# Mutating a minibinder against a bacterial HicB family protein

The surface this binder covers on its target, a bacterial HicB family protein, comprises an exposed β-strand, a neighbouring helix and the loops around them. Acidic side chains lie among its hydrophobic patches.

Target sequence: MKYLDYKGYTGSIEYNHDDNLLYGKVLGIQGLISYEGLTGQELENDFKEAINVYLADCKEAGKTPEKPYKGSFNVRISASLHQKAALLAREAKMSLNNFVAESIRLRVTKEKV

Starting binder: MSEYIYFKIDKNGIITEISEEEYLEIRKEYGAIPFFVSIRNREGLERLLKELLEYFIKLKKKPGNPVLVLVRVKIKN

Backbone model:
Amino acid sequence: MKYLDYKGYTGSIEYNHDDNLLYGKVLGIQGLISYEGLTGQELENDFKEAINVYLADCKEAGKTPEKPYKGSFNVRISASLHQKAALLAREAKMSLNNFVAESIRLRVTKEKV
Amino acid sequence: MSEYIYFKIDKNGIITEISEEEYLEIRKEYGAIPFFVSIRNREGLERLLKELLEYFIKLKKKPGNPVLVLVRVKIKN
């Protein structure tokens, strides 16, 4: 599935067959920013406008815009997987943190996101 | 030219239409969660508000936070 991208924000693309309407929302934020359009061009324009309006609202209110995907997050994995990852990181002469980051990078690159 | 309508959803899930001035005051003074949404025309407004309540309920289930939501609705025409 493809995503919209604008000013560091990612937006979904969804289709409502009954209404023949494209729609979506910004991903990775606590609030809600939605957009819609009858065509792909209208959808993209509405997405960009929604982001611009959000940013202007934040500026007027003196609020820092919410930034999705800060690069840090918590995971919980099984003890067995944790052990295997730690041993592989040791063999590769890297920290467990760097091993996990590299593993994510490889998977993301393979999927061409 | 777009038309805007403003609402707040209080901690009890009650939706109240508010003026642009009230929206800005609350937005500046408190950590309200903003919802920016658009609809093609006013006929879709009632359905939109019902959907926003579903999002509000999901936000309210998060621990430790009484939730105040501000809604800015763009009517595209």

All structures and outcomes here are computed predictions, and none has been checked by experiment.

Initially, the binder's third strand pairs with target L32 and S34, while its first helix meets target D57, E60 and A61. Residues belong to the binder unless marked as the target's. Each mutant is compared with the incumbent, the best design so far, and its mutations are kept only if it takes over.

## R27->A, I33->V, I39->N

What follows from trimming two side chains and making a third polar? Predicted affinity is about unchanged. A27 gives up the salt bridge to target D57 and V33 leaves target Q30, but N39 hydrogen-bonds to target D46, so losses and gains may cancel.

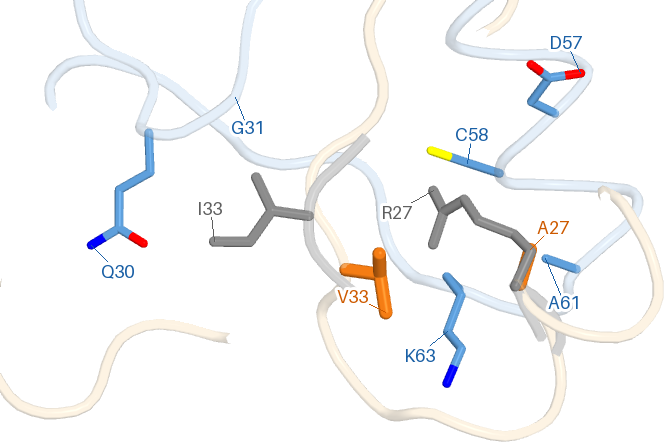
R27->A and I33->V near target Q30, D57 and A61, with old side chains gray, new ones orange and target residues blue. The close-ups each come from a single predicted structure, whose polar contacts are dashed; the description keeps to bonds found in a majority of the models.

## L24->I, E29->K, F35->E, Y55->R

How does a more charged binder fare? It is predicted to bind worse. The pose shifts, E35 barely reaches target G31 and L32, where phenylalanine packed, and I24 leaves target E60. A hydrogen bond from R55 to the target Q30 backbone apparently cannot compensate.

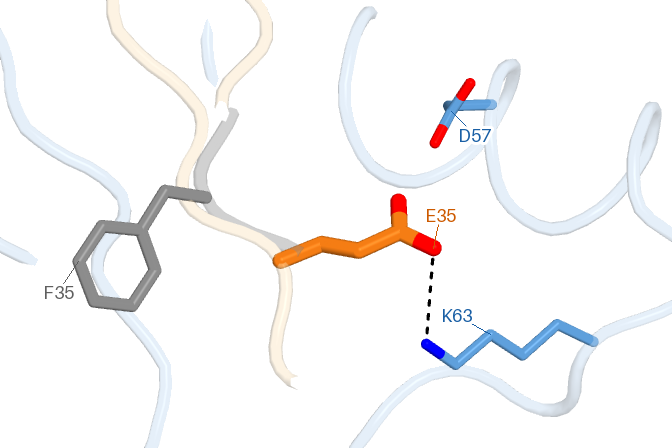
F35->E with target D57 and K63, the old binder overlaid on the new pose.

## K28->E, F35->M, R40->I

What does exchanging two basic residues and a ring do? The mutant is predicted to bind more weakly. I40 adds packing on target E36, G37 and L38, but M35 loses target G31, and P34 loses its backbone bond to target L32. Poorer strand pairing may outweigh the gain.

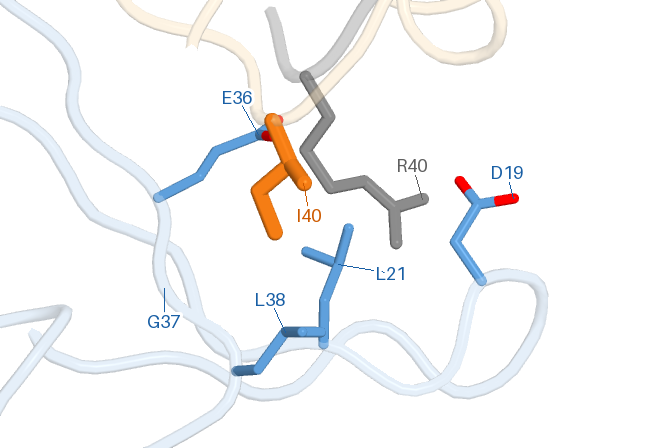
R40->I beside target L21, E36, G37 and L38.

## Y23->F, Y30->F, I33->G, F36->M

What if two hydroxyls go and the third strand is pared down? Predicted affinity is far lower. Without a hydroxyl, F23 cannot hydrogen-bond to target D57. M36 keeps its backbone pairing but trades packing on target I33, V53, Y54 and D57 for A50 alone, while G33 probably loosens the strand.

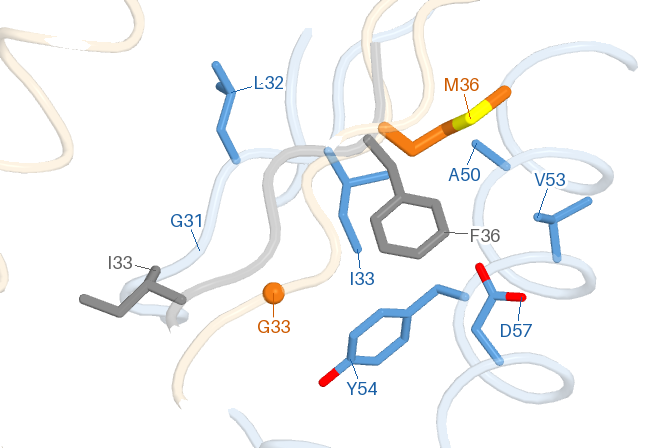
F36->M and I33->G with target I33, A50, V53, Y54 and D57.

## L24->G, K28->E, L52->I

How do two changes in the first helix and one in the second combine? They are predicted to be strongly deleterious, and no reliable pose emerges. L24 and K28 had rested on target E60 and A61. Glycine may destabilize the binder's helix, though this is conjecture.

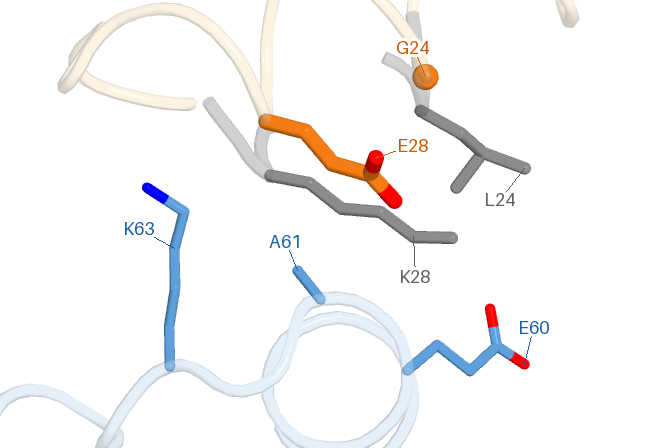
K28->E and L24->G with target E60, A61 and K63.

## L24->I, A32->V, L53->V, P63->L

What comes of four nonpolar swaps? This mutant is predicted to bind more tightly and becomes the incumbent, carrying all four forward. Its contacts explain little: I24 only grazes target E60, L63 brushes target Q30, and V32 and V53 make no lasting contact. Replacing proline might steady the second helix.

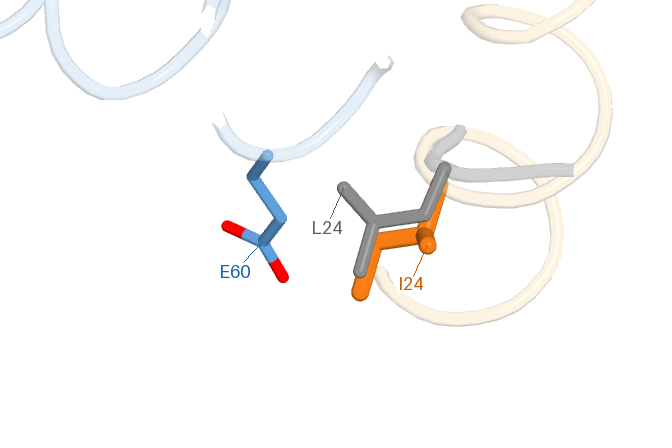
L24->I beside target E60.

## Y4->W, K28->I, I39->Y

What is the effect of more hydrophobic bulk? The binder is predicted to bind much worse. W4 and Y39 pack on target V53 and E36, but I28 loses target A61 and K63, and the backbone bonds from E29 and P34 disappear. The added packing seems a poor exchange.

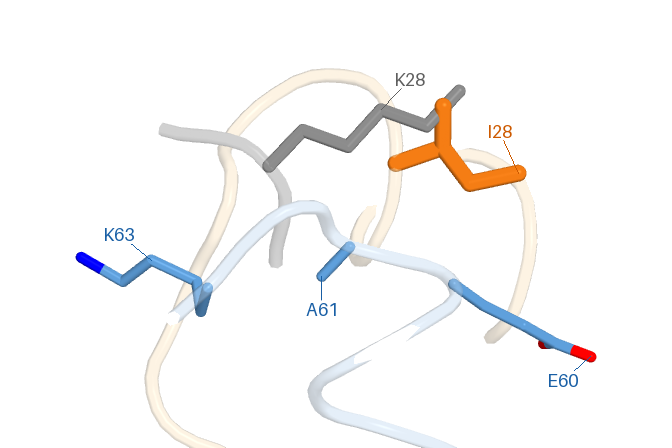
K28->I near target E60, A61 and K63.

## Y4->E, R27->H, K28->F, R40->E

How does a shift toward negative charge play out? It is predicted to be deleterious. H27 still packs on target D57 but forms no salt bridge, and E40 sits near target E42, where like charges may repel. F28 retains target A61, while E4 contacts nothing steadily.

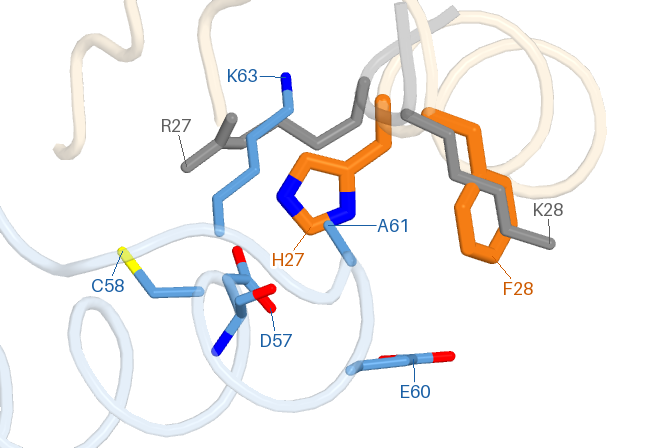
R27->H and K28->F with target D57, A61 and K63.

## I33->L, F36->R, S38->V

What happens with arginine in the middle of the third strand? Predicted affinity is lower. R36 forms a salt bridge with target D57 but abandons target I33 and V53, and Y23 loses its hold on that aspartate. Even with V38 packing on target Y35 and E36, charge seems a poor substitute for the ring.

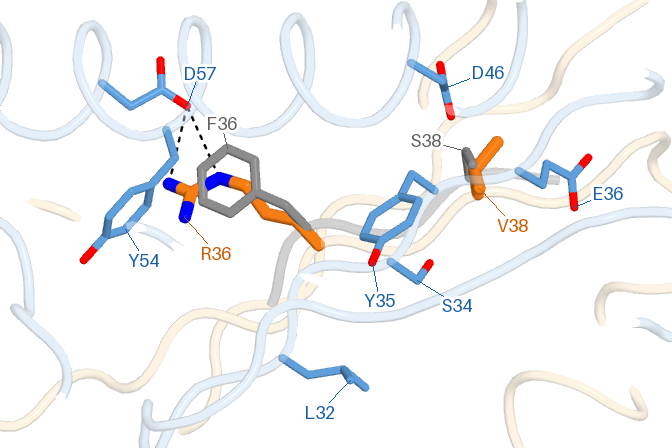
F36->R and S38->V with target Y35, E36, Y54 and D57.

## R27->E, R40->F, L59->M, L63->F

What if both arginines go while two leucines change? The set is predicted to be severely damaging, leaving no dependable pose. E27 would put an acid where arginine paired with target D57, so repulsion is plausible but unproven.

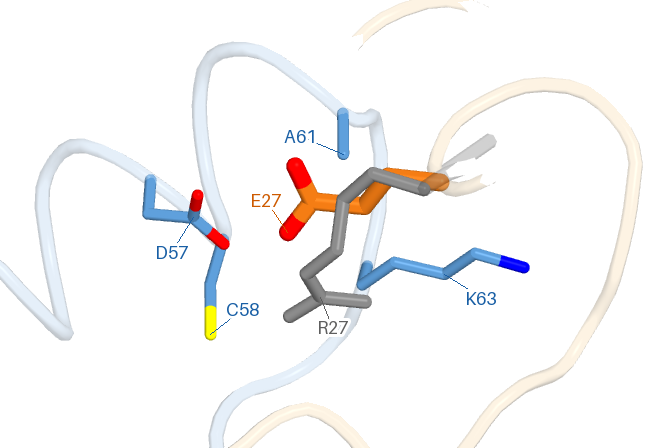
R27->E with target D57, A61 and K63, the mutant overlaid on the earlier pose.

## R27->M, I39->V, R40->Y, K76->E

What does removing three positive charges do? The combination is predicted to be neutral. M27 packs on target D57 and A61 without a salt bridge, and E76 faces target D46, its former partner, with like charge. Packing of Y40 on target L21 and L38, plus a new backbone bond from S38 to target S34, may offset this.

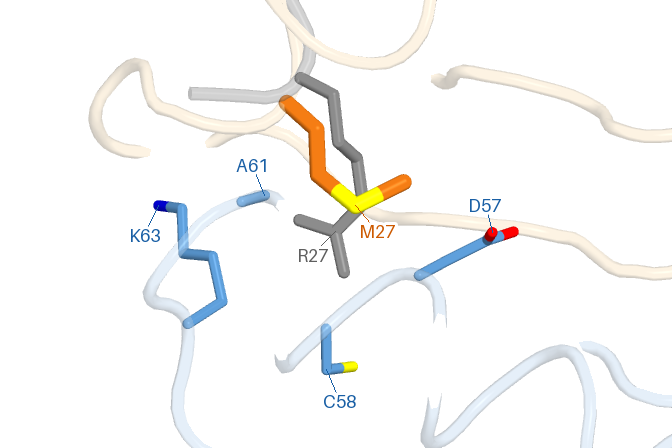
R27->M beside target D57 and A61.

## Y4->G, P34->E, F36->L, K76->M

How does a mutant with two fewer aromatic rings compare? It is predicted to bind far more weakly. E34 gains a salt bridge to target K63 but loses the backbone bond to target L32. L36 and Y23 both lose target D57, and uncharged M76 merely packs on target D46. The blame cannot be apportioned.

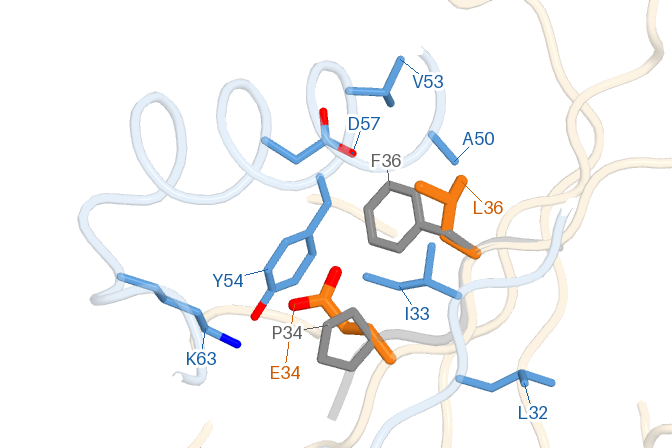
F36->L and P34->E with target L32, V53, Y54, D57 and K63.

## P34->M, F35->D, F36->Y

What results from rewriting three consecutive strand positions? Predicted affinity is higher, and all three mutations pass into the new incumbent. Flexible, nonpolar M34 packs on target C58, A61 and K63. D35 hydrogen-bonds to the target L32 backbone, Y36 rests on target A50 and V53, and S38 bonds to target S34 and D46. The strand appears better seated, though no mutation can claim sole credit.

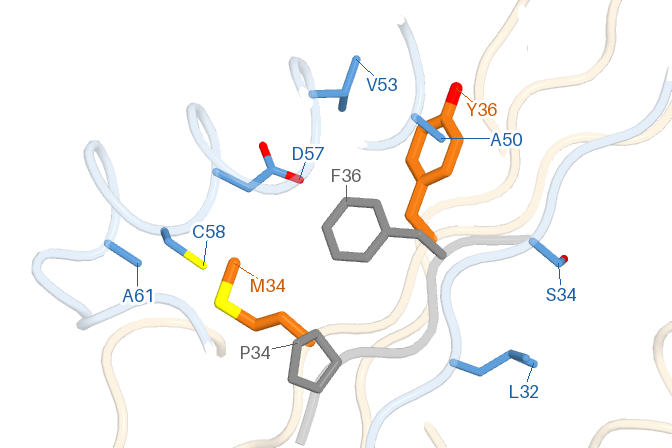
F36->Y and P34->M with target A50, V53, C58 and A61.

## Y23->R, I39->N, K74->T

What do three polar replacements bring? The mutant is predicted to bind much worse. R23 forms a salt bridge with target D57 and N39 bonds to target D46, but T74 loses lysine's salt bridge to target E49. The pose shifts and M34 leaves target A61, suggesting the new bonds cost contacts elsewhere.

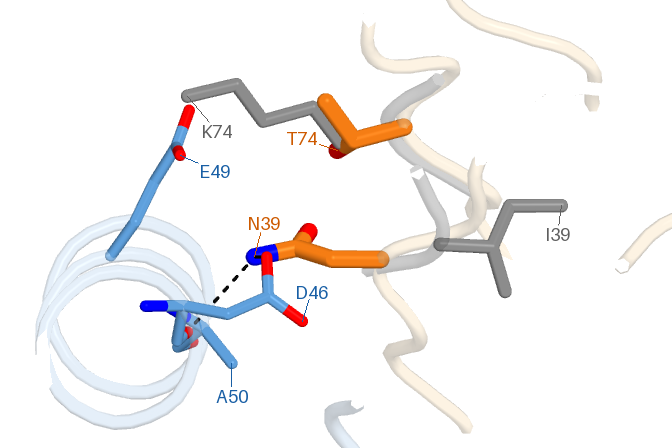
I39->N and K74->T with target D46, E49 and A50, the old binder overlaid on the new pose.

## Y23->M, E29->D, I33->K, Y36->F

What if both tyrosines are replaced alongside two other changes? Together they are predicted to be deleterious. M23 loses target D57 entirely, a plausible cause despite a new salt bridge between K33 and target E66. D29 and F36 preserve their predecessors' contacts.

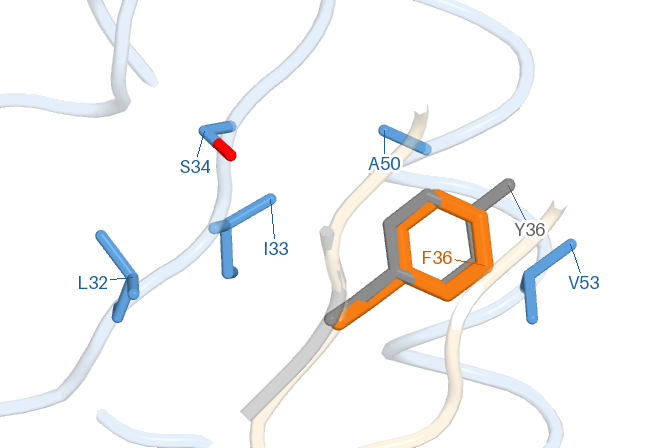
Y36->F beside target A50 and V53.

## I33->S, S38->L, Y55->I

How do two strand mutations and one helix mutation fare? Predicted affinity is far lower, with no trustworthy pose. Leucine cannot reproduce the S38 side-chain bond to target D46, and isoleucine removes the ring that covered target G31 and L32. Either could contribute.

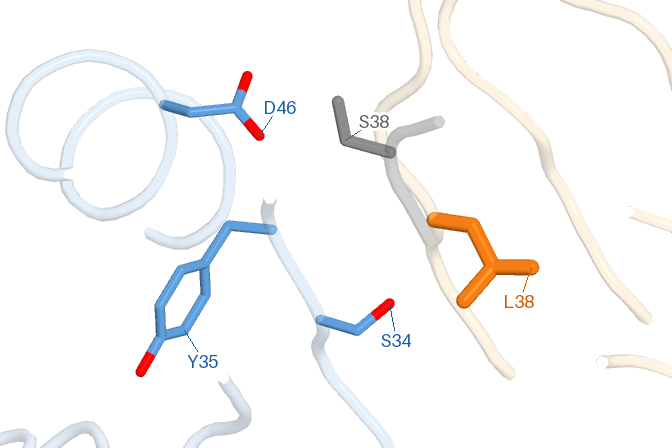
S38->L near target S34, Y35 and D46.

## R27->M, R40->P, R47->K, Y55->N

What follows from exchanging three arginines and a tyrosine? The design is predicted to bind more weakly. M27 forfeits salt bridges to target D57 and E60, and K47 keeps target D19 but loses target E36. P40, lacking an amide hydrogen, drops the backbone bond to that glutamate, and N55 scarcely reaches target L32. An earlier mutant tolerated M27, so these other losses may matter.

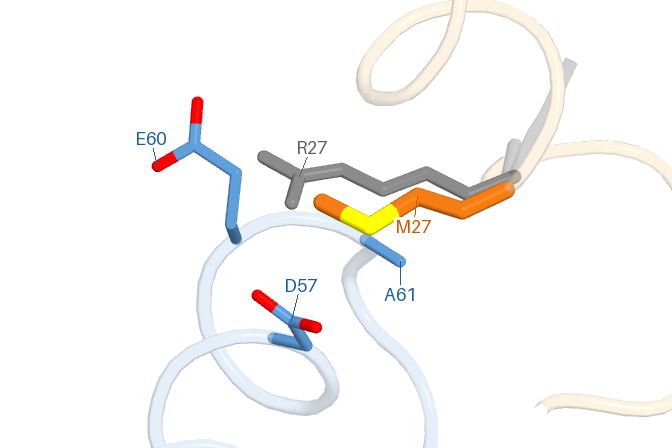
R27->M beside target D57, E60 and A61.

## I39->F, L52->F, K62->Q

What do two extra phenylalanines and a glutamine do? They are predicted to be highly damaging, and the pose is uncertain. I39 and L52 only skimmed the target, so larger rings might crowd the interface or the binder's core. The lysine that bonded to target Q30 is also gone.

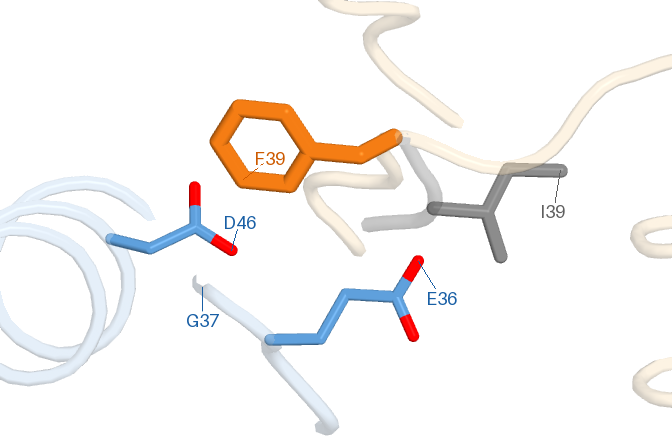
I39->F with target E36, G37 and D46, the mutant overlaid on the earlier pose.

## R27->L, E29->K, Y36->F, K62->W

How does a more hydrophobic set compare? It is predicted to bind worse. L27 cannot form salt bridges with target D57 and E60, and W62 loses the hydrogen bond to target Q30, both plausible costs. K29 and F36 keep the earlier contacts.

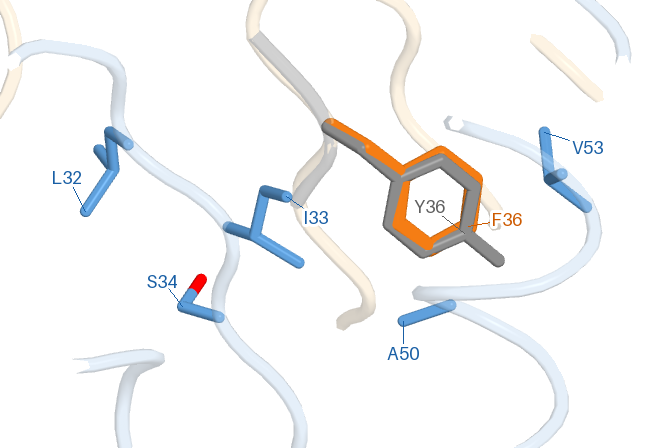
Y36->F with target L32, S34, A50 and V53.

## What this target wants

The best design combines L24->I, A32->V, L53->V and P63->L with P34->M, F35->D and F36->Y. It has a confidently modelled interface and is predicted to bind far more tightly than the starting binder.

Final binder: MSEYIYFKIDKNGIITEISEEEYIEIRKEYGVIMDYVSIRNREGLERLLKELVEYFIKLKKKLGNPVLVLVRVKIKN

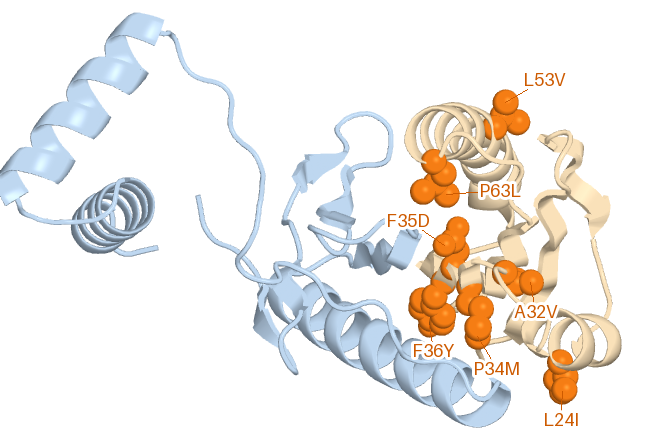
The final complex, with the target pale blue, the binder pale orange and side chains that differ from the start as orange spheres.

Since mutations always came in groups, preferences at single positions are inferences. The predictions favor a strand paired with target L32 and S34. It carries methionine at 34 against target C58 and A61, aspartate at 35 to bond with the target backbone, an aromatic ring at 36 over target A50 and V53, and a small hydroxyl at 38 for target D46.

Around that strand, they favor Y23 bonding to target D57, Y55 covering target G31 and L32, and K62 reaching target Q30. Basic residues at 27, 47, 72, 74 and 76 complement the target's acids, although some mutants lose the charge at 27 or 76 with no net predicted cost.

The predictions argue against glycine in the contacting helix or strand, a nonaromatic residue at 36, and rings at 39. They also discourage trading established packing or backbone pairing for one new salt bridge.